# Mutating an antibody Fv against a Selenomonas XRE-family regulator

The target is a Selenomonas transcriptional regulator containing an XRE-family HTH domain.

Target sequence: MTELSKNLQHIRAARGLRQQDVADGLGINRATYANYEAGQRSPNHVMLMKLAALFQVHVDDLLGFRPDESHLLPEEISLLERFRRLPVAKRAFFSRWVDFELQDNPNIDKKEPPFSSK

Starting Fv, with heavy (HC) and light (LC) chains each numbered sequentially: VH: QVQLQQSGPGLVKPSQTLSLTCAISGDSISKGFYNLNWIRQSPSRGLEWLGRILRLGKLTNDYALSVKSRITINPDTSKNQFSLQLNSVTPEDTAVYYCARVNTEGYISKLIWGQGTLVTVSS VL: DIQMTQSPSSLSASVGDRVTITCRASQTISDGLAWYQQKPGKAPKLLIYAYDYLYSGVPSRFSGSGSGTDFTLTISSLQPEDFATYYCQQSDGGTTFGQGTKVEIK

Predicted complex (target, then binder):
């Protein structure tokens, strides 16, 4: 069985919720939700997003999808942790700056740098 | 840190309405998920769950069958409180009453209890 | 509602003993079973939820098991702070508690 079915049961039970409570919150039958927890039925991507929104958690956490960090150097892990603390807009600026630097860009055709574009 | 503080009279006469309030500090019930419960305990009946208010997508109430005809639990989001009203009390309603809340922070959940209020129903 | 019957109603044990408390449901329940510890003058404290998940901050000497109608709380090595009353609770059909099991010093 998937980590999804176990994670759904765990988060529901930890919050003191019945399966009926979650089903009501999703607008589906209790039996359908119970089958997600039993691994008899897989929610589609739309239902996964609804579950994540209902529980206010990330889809990755529900799926138990954790990228293999064993391939990352310590400095890469540190950078990723700091990147995750940035606001979404600043993460977007950082990503564009990295893309700009990877183009091996000569000074001739500069685009707006992320932090100095004012 | 989240704390629950109970208030209300400790003595109620038979046939009257028992009213208790639970004030929440350190978090708000005006947004998102909440699971707010009332439980009572007496020597003769032990622990009894009375009911709850649940906000999970939508707002619902659930009451124990034994008190369903007499009980009301309401939120007061402006005061960050929730209340218990139990109508037509008898001496069998004498108990220590607890409010309890599930507080969540992402994947972590914590069950927080009020301090308990002894309510005696007698003439 | 589903009724819960605990056994024993009380027991005496020494520090270091293995203690087992059982609850029997009047109907089959799936996973809506919890165990609580209560000391005099205090609110109950959650130990186990979903019959075998250990609540955050609870020592690993506490464990839950069971299925169907029969559920067990086990304390593998009783400590001085574990002398208390223990309750099971089901929430699959209504919400009801067992009558409690008092664990006393031998």
């Amino acid at each position: 069985m998937t980590e999804l079915s176990k994670n759904l049961q765990h988060i529901r039970a930890a919050r003191g919720l019945r399966q009926q409570d979650v089903a009501d919150g999703l607008g589906i039958n209790r039996a359908t939700y119970a089958n997600y927890e039993a691994g008899q039925r897989s929610p589609n991507h739309v239902m996964l997003m609804k579950l994540a929104a209902l529980f206010q958690v990330h889809v990755d956490d529900l799926l138990g999808f954790r990228p293999d960090e064993s391939h990352l150097l310590p400095e890469e892990i540190s950078l990723l942790e700091r990147f995750r603390r940035l606001p979404v807009a600043k993460r977007a600026f950082f990503s564009r700056w990295v893309d700009f630097e990877l183009q091996d860009n000569p000074n001739i055709d500069k685009k707006e740098p992320p932090f100095s574009s004012k | 840190q989240v704390q629950l503080q109970q208030s209300g009279p400790g003595l109620v006469k038979p046939s009257q309405t028992l009213s208790l309030t639970c004030a929440i500090s350190g978090d708000s019930i005006s947004k998102g998920f909440y699971n707010l419960n009332w439980i009572r305990q007496s020597p003769s009946r032990g622990l009894e769950w009375l009911g709850r208010i649940l906000r999970l997508g939508k707002l619902t109430n659930d009451y124990a069958l034994s008190v369903k005809s007499r009980i009301t639990i309401n939120p007061d989001t402006s005061k960050n409180q929730f209340s218990l009203q139990l109508n037509s009390v008898t001496p069998e309603d004498t108990a220590v009453y607890y409010c309890a809340r599930v507080n969540t922070e992402g994947y972590i959940s914590k069950l927080i209890w009020g301090q308990g209020t002894l309510v005696t129903v007698s003439s | 509602d589903i009724q819960m019957t605990q056994s024993p109603s009380s027991l005496s044990a020494s520090v270091g003993d293995r203690v087992t408390i059982t609850c029997r449901a009047s109907q089959t329940i799936s996973d809506g079973l919890a165990w609580y510890q209560q000391k005099p003058g205090k609110a109950p404290k959650l130990l186990i939820y979903a019959y075998d998940y250990l609540y955050s901050g609870v020592p690993s000497r506490f464990s839950g098991s069971g299925s169907g109608t029969d559920f067990t709380l086990t304390i593998s090595s009783l400590q001085p702070e574990d002398f208390a009353t223990y309750y099971c609770q089901q929430s699959d059909g209504g919400t009801t508690f067992g009558q409690g099991t008092k664990v006393e010093i031998k």

Nothing here was measured at the bench: both the structures and the effects on binding are computed predictions.

## Round 1

HC R52G/LC Y53R ranked far lower than the starting design. HC R52, in CDR-H2, had formed a salt bridge with target D21, and LC Y53, in CDR-L2, had rested against target H10. The variant could not be placed reliably on the target. Losing the charge pair or the aromatic packing could have been responsible, so the starting design remained the current lead.

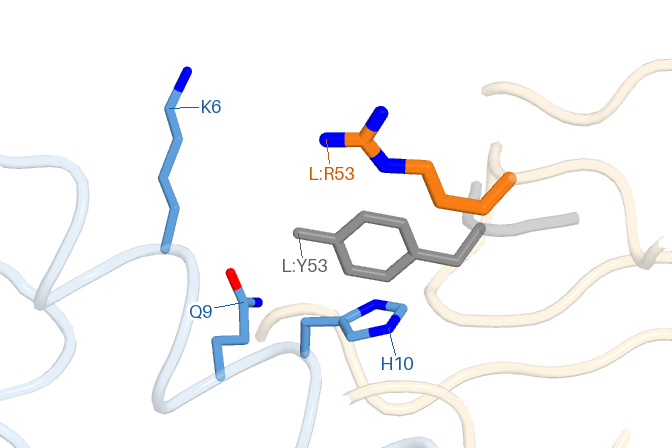
LC Y53R near target K6, Q9 and H10, overlaid on the earlier design's pose, with the old side chain gray, the new one orange and target residues blue. Dashes in these pictures mark polar contacts in a single prediction; the text goes by what most predictions agree on, which may be fewer bonds.

## Round 2

HC L56A/T104P ranked level with the current lead and was not kept. In CDR-H2, L56 had touched target L17, D21, V22 and L54, whereas alanine reached only L17 and L54. In CDR-H3, proline added target A14 to threonine's contact with R15. The pose shifted, gaining contacts at target G16 and Q56 but losing the HC G106 hydrogen bond to R15 and the LC D31 salt bridge to R12. These changes may have offset each other.

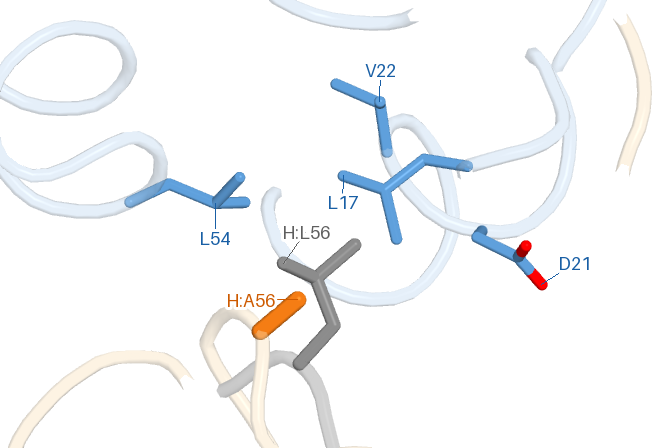
HC L56A beside target L17, D21, V22 and L54.

## Round 3

HC T104P/I108N was predicted to strengthen binding and became the current lead. The contacts did little to explain why. P104 only grazed target R15, N108 brushed H10 and A14 where isoleucine had had no steady partner, and HC S109 stopped packing against A14. Proline restricts the backbone and asparagine tolerates solvent, so the pair may have favored a useful CDR-H3 shape.

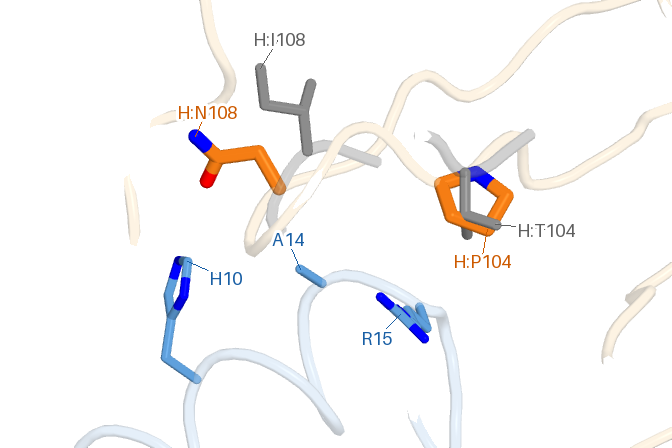
HC T104P/I108N near target H10, A14 and R15.

## Round 4

HC K58R/LC D31T was disfavored by the calculation and dropped. In CDR-H2, arginine turned lysine's packing against target D24 into a salt bridge. In CDR-L1, D31 had hydrogen-bonded to target Q9 and paired with R12, although it lay near the like-charged E37. Threonine kept only packing with Q9 and an uncharged side chain's hydrogen bond to R12. Trading one salt bridge for another may have been unfavorable here.

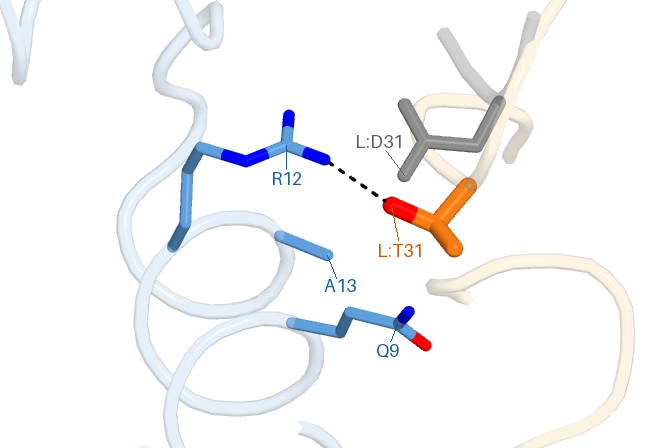
LC D31T beside target Q9, R12 and A13.

## Round 5

HC P104T/K110F was expected to hurt binding badly and was discarded. P104 had lightly touched target R15, while K110, also in CDR-H3, had had no steady partner. No dependable pose emerged for the variant. Since the starting design had docked with T104, suspicion fell on the bulky phenylalanine, perhaps acting through loop shape, but it was not tested alone.

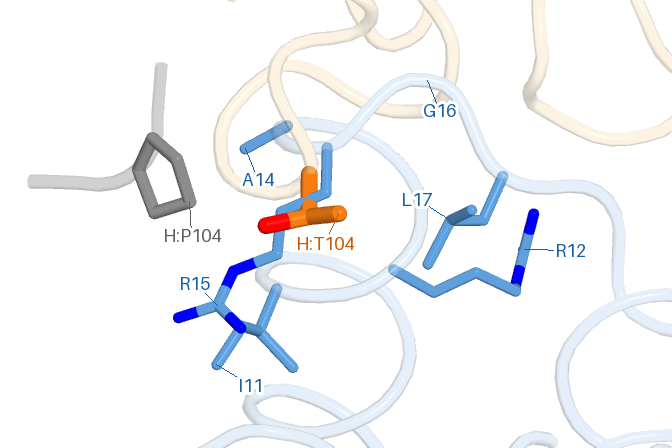
HC P104T overlaid on the earlier design's pose, near target A14, R15, G16 and L17.

## Round 6

HC L56V/LC A50V ranked lower, leaving the current lead in place. Like alanine before it, HC V56 kept target L17 and L54 but lost D21 and V22. In CDR-L2, V50 pressed against target Q9 and A13, where alanine had only skimmed A13. HC Y107 gained contacts with target N7 and stopped packing on D61. Extra bulk against the target helix may have nudged the Fv aside, although either valine could have contributed.

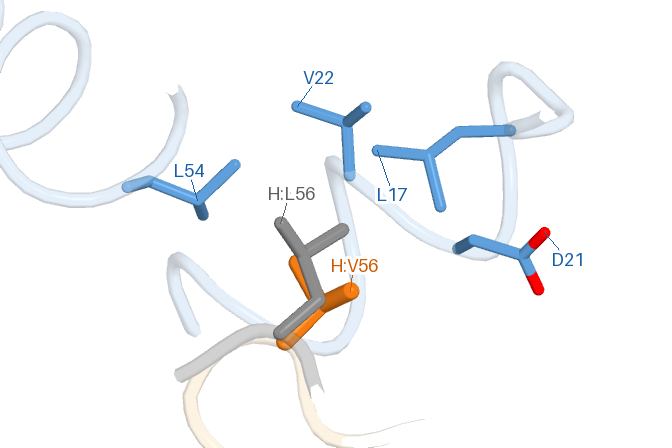
HC L56V with target L17, D21, V22 and L54.

## Round 7

HC G106S/LC D31L was predicted to weaken binding sharply and was rejected. The backbone of G106, in CDR-H3, had hydrogen-bonded to target R15, but serine made no lasting contact. LC L31 merely packed against target Q9, giving up the hydrogen bond there and the salt bridge to R12. Glycine may have allowed a backbone shape that serine resisted. New contacts from HC N35 to target G16 and HC S109 to A14 did not compensate.

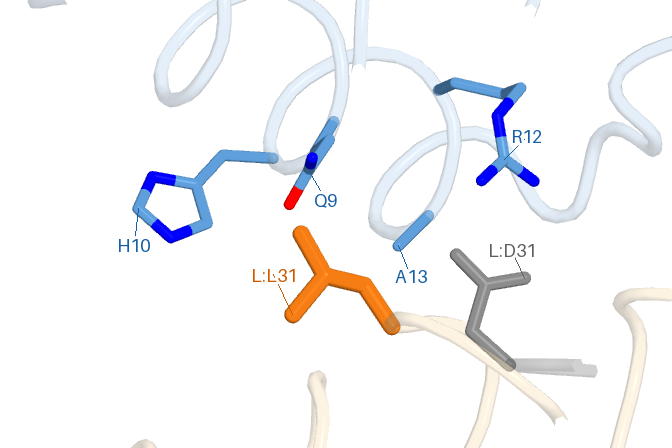
LC D31L near target Q9, H10, R12 and A13.

## Round 8

The calculation strongly disfavored HC S109W/LC D31Y, so neither mutation was kept. In CDR-H3, serine's hydrogen bond to the backbone of target A14 gave way to tryptophan packing. LC Y31 lay against target Q9 and R12 without aspartate's polar bonds. HC F33 also lost target L17, and LC Y49 lost A13, suggesting that added bulk had disturbed the surrounding fit.

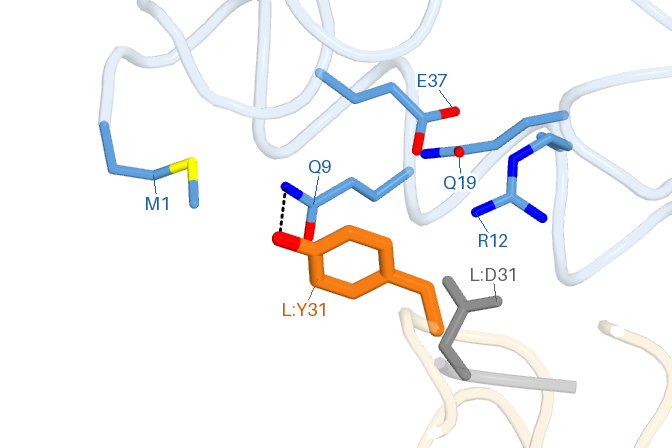
LC D31Y among target Q9, R12, Q19 and E37.

## Round 9

HC N108I/LC T95P left the ranking essentially unchanged and was not adopted. Where N108 had brushed target H10 and A14, the restored isoleucine bonded to R15 through its backbone, and HC S109 also gained a hydrogen bond to R15. LC position 95, in CDR-L3, had no steady target contact either way. Asparagine therefore seemed dispensable at HC 108, at least in this combination.

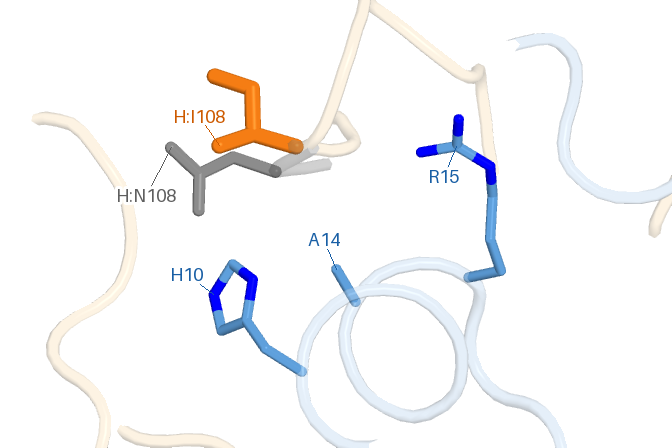
HC N108I beside target H10, A14 and R15.

## Round 10

HC F33V/V102P was expected to hurt binding and was set aside. F33, in CDR-H1, had covered target R15 and L17, but the smaller valine touched only Q56. In CDR-H3, proline preserved the contact V102 had made with target R15. The missing aromatic surface was the more visible loss, though proline could also have strained the loop. Added packing from HC Y107 and S109 did not rescue the pair.

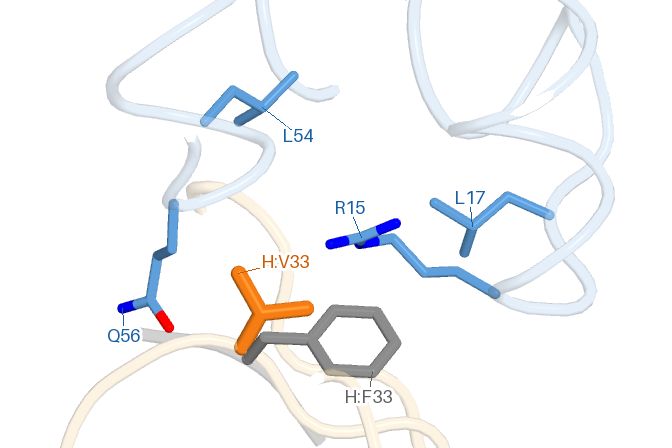
HC F33V near target R15, L17, L54 and Q56.

## Round 11

HC S109I/LC D31Y ranked about even with the current lead, which stayed. Isoleucine replaced serine's hydrogen bond to target A14 with packing, and tyrosine leaned on R12 in place of the salt bridge. HC G106 lost its bond to target R15, while HC N35 and Y107 gained bonds to G16 and D61.

This variant differed from round 8 only at HC 109, so isoleucine was much better tolerated than tryptophan, probably because of size. It also showed that the LC D31 salt bridge was not indispensable in the model.

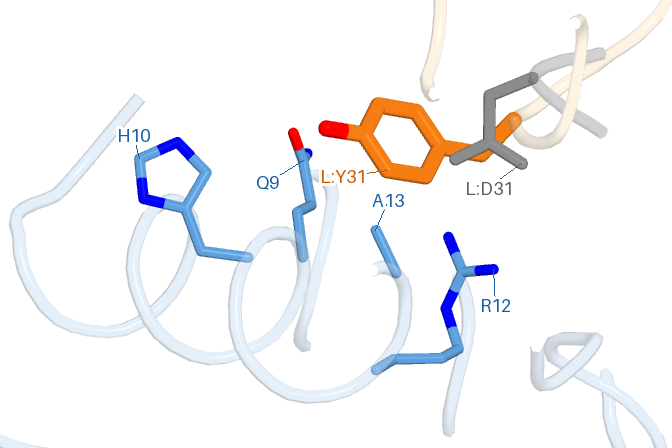
LC D31Y with target Q9, H10, R12 and A13.

## Round 12

HC N35L/L56A was favored by the calculation and became the current lead. In CDR-H1, N35 gave up its hydrogen bond to the backbone of target R15, and leucine sat lightly against R15, G16 and L17. A56 retained only target L54 from leucine's wider patch.

The new contacts appeared elsewhere: HC F33 reached target Q56, and both the HC N108 backbone and HC S109 hydrogen-bonded to R15. The pair may have let the loops settle more closely around that arginine. L56A had been part of a neutral pair in round 2, but the different background prevented crediting N35L alone.

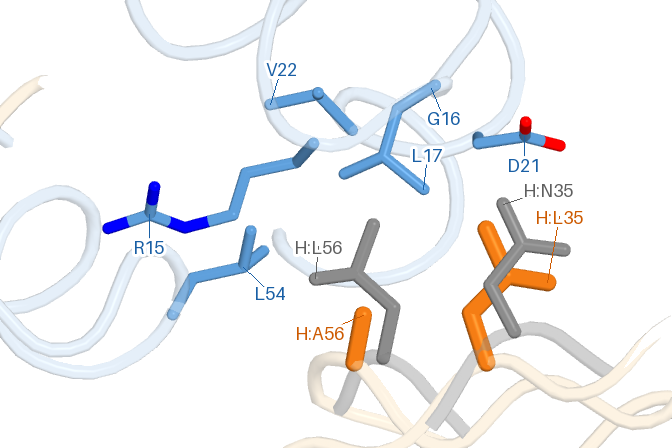
HC N35L/L56A around target R15, G16, L17, D21, V22 and L54.

## Round 13

LC Y51I/G93D made no appreciable difference to the ranking and was not retained. Neither position, in CDR-L2 and CDR-L3 respectively, touched the target consistently before or after. That probably explained why removing a ring and adding a charge mattered so little.

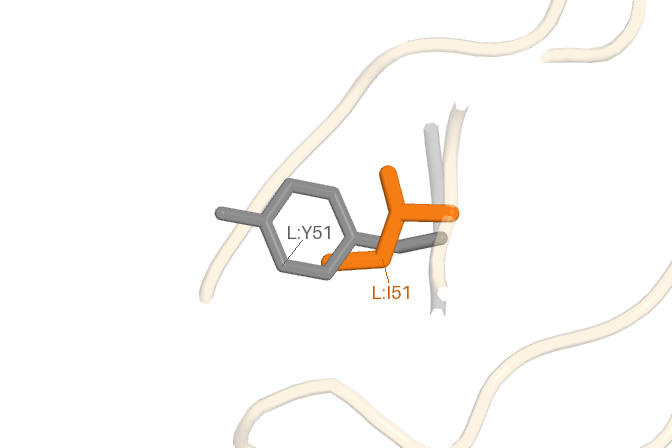
LC Y51I, with no target residue close enough to be drawn.

## Round 14

HC A56P/Y107K ranked much lower and was discarded. Proline lost alanine's contact with target L54. Y107, in CDR-H3, had packed against target I11 and D61, bonded to the D61 backbone, and used its own backbone to bond to H10. Lysine kept the packing and bonded to N7, but lost the earlier hydrogen bonds and formed no salt bridge with D61.

HC F33 also moved from target R15 and Q56 to L54, and HC L54 lost target L17. Either a distorted CDR-H2 or the missing tyrosine could have spread this disruption.

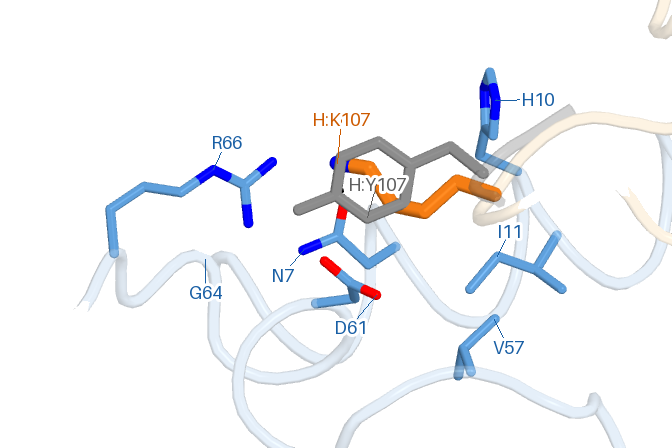
HC Y107K among target N7, H10, I11, V57 and D61.

## Round 15

HC K58R/LC Y53I was predicted to leave binding about the same, and the current lead stood. This time R58 only grazed target D24 and G25, so its round 4 salt bridge did not recur. LC I53 made weaker contact with target H10 than tyrosine had, and framework residue LC Y49 lost H10 altogether. A new hydrogen bond from HC N108 to that histidine may have compensated.

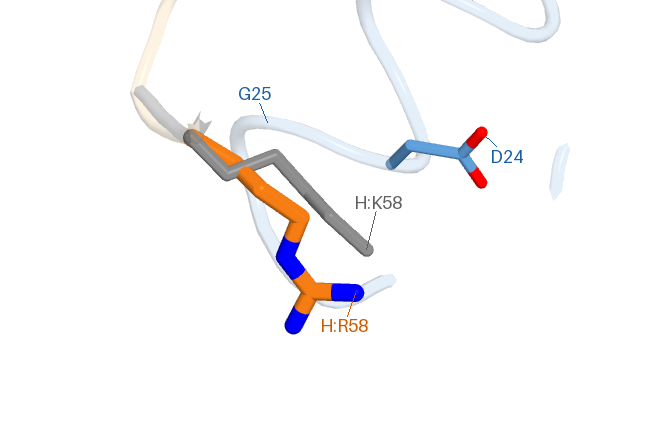
HC K58R near target D24 and G25.

## Round 16

The calculation was indifferent to HC V102I/LC G94L, which was not carried forward. Isoleucine lay against target R15 as valine had, consistent with a conservative exchange of branched hydrophobic residues. LC position 94, in CDR-L3, still had no steady partner despite its larger side chain.

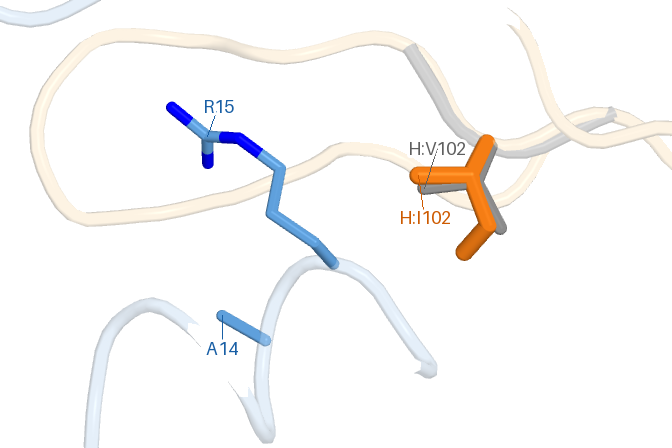
HC V102I by target A14 and R15, with the old binder overlaid on the new pose.

## Round 17

HC V102I/LC Y53I ranked alongside the current lead without replacing it. HC I102 again preserved the packing against target R15. As in round 15, LC I53 only brushed target H10, LC Y49 let go of it, and HC N108 bonded to it instead. The repetition suggested that Y53I drove this exchange, at little predicted cost.

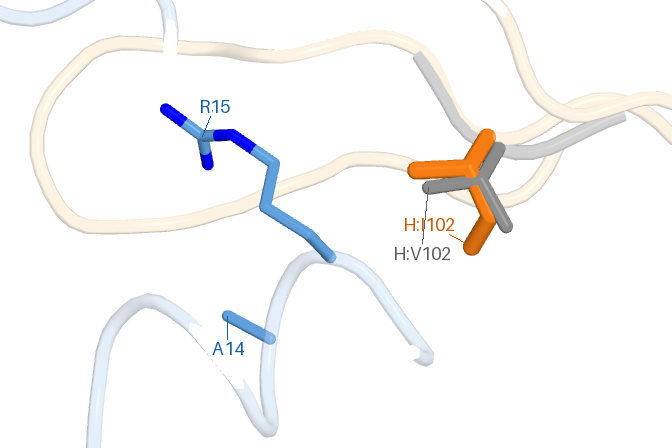
HC V102I beside target A14 and R15.

## The final design

The best design was the round 12 variant, carrying HC N35L/L56A/T104P/I108N with an unchanged LC. It ranked far higher than the start, and its interface was predicted with confidence.

Final sequence: VH: QVQLQQSGPGLVKPSQTLSLTCAISGDSISKGFYLLNWIRQSPSRGLEWLGRILRAGKLTNDYALSVKSRITINPDTSKNQFSLQLNSVTPEDTAVYYCARVNPEGYNSKLIWGQGTLVTVSS VL: DIQMTQSPSSLSASVGDRVTITCRASQTISDGLAWYQQKPGKAPKLLIYAYDYLYSGVPSRFSGSGSGTDFTLTISSLQPEDFATYYCQQSDGGTTFGQGTKVEIK

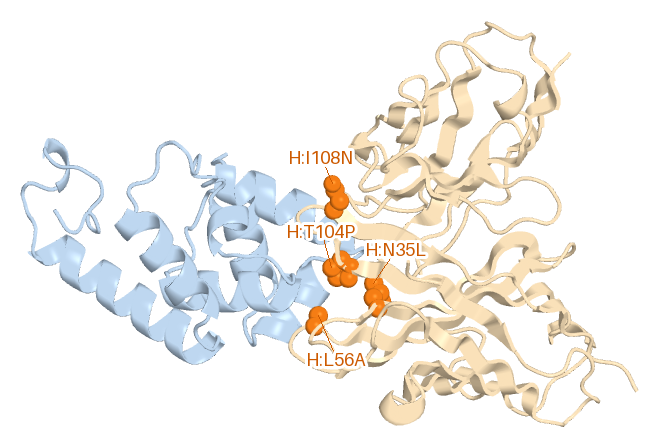
The whole final complex, with the target pale blue, the binder pale orange and side chains that differ from the start as orange spheres.

## What the predictions favor on this target

The modelled interface centered on target R15, near the end of a helix. The predictions favored surrounding it with an aromatic ring at HC 33, a branched hydrophobic residue at HC 102 and proline at HC 104, with hydrogen bonds from HC S109 and the backbones of HC G106 and N108. HC Y107 spanned target H10, I11 and D61. Around the target's L17 loop and L54, the favored combination was leucine at HC 35 and 54 with a small alanine at HC 56.

Complementary charges lined the edges: HC R52 with target D21, HC D62 with R18, and LC D31 with R12. Keeping them is the cautious choice, although LC D31 was replaceable in one combination and HC D62 was never varied. HC 102 and LC 53 tolerated isoleucine, while the CDR-L3 mutations never gained a steady hold on the target.

The clearest thing to avoid was tryptophan at HC 109. The predictions also cautioned against removing HC F33, R52, G106 or Y107, putting proline at HC 56 or 102, and adding bulk at HC 110 or LC 50. Those warnings came from paired mutations, so they do not establish the effect of any one alone.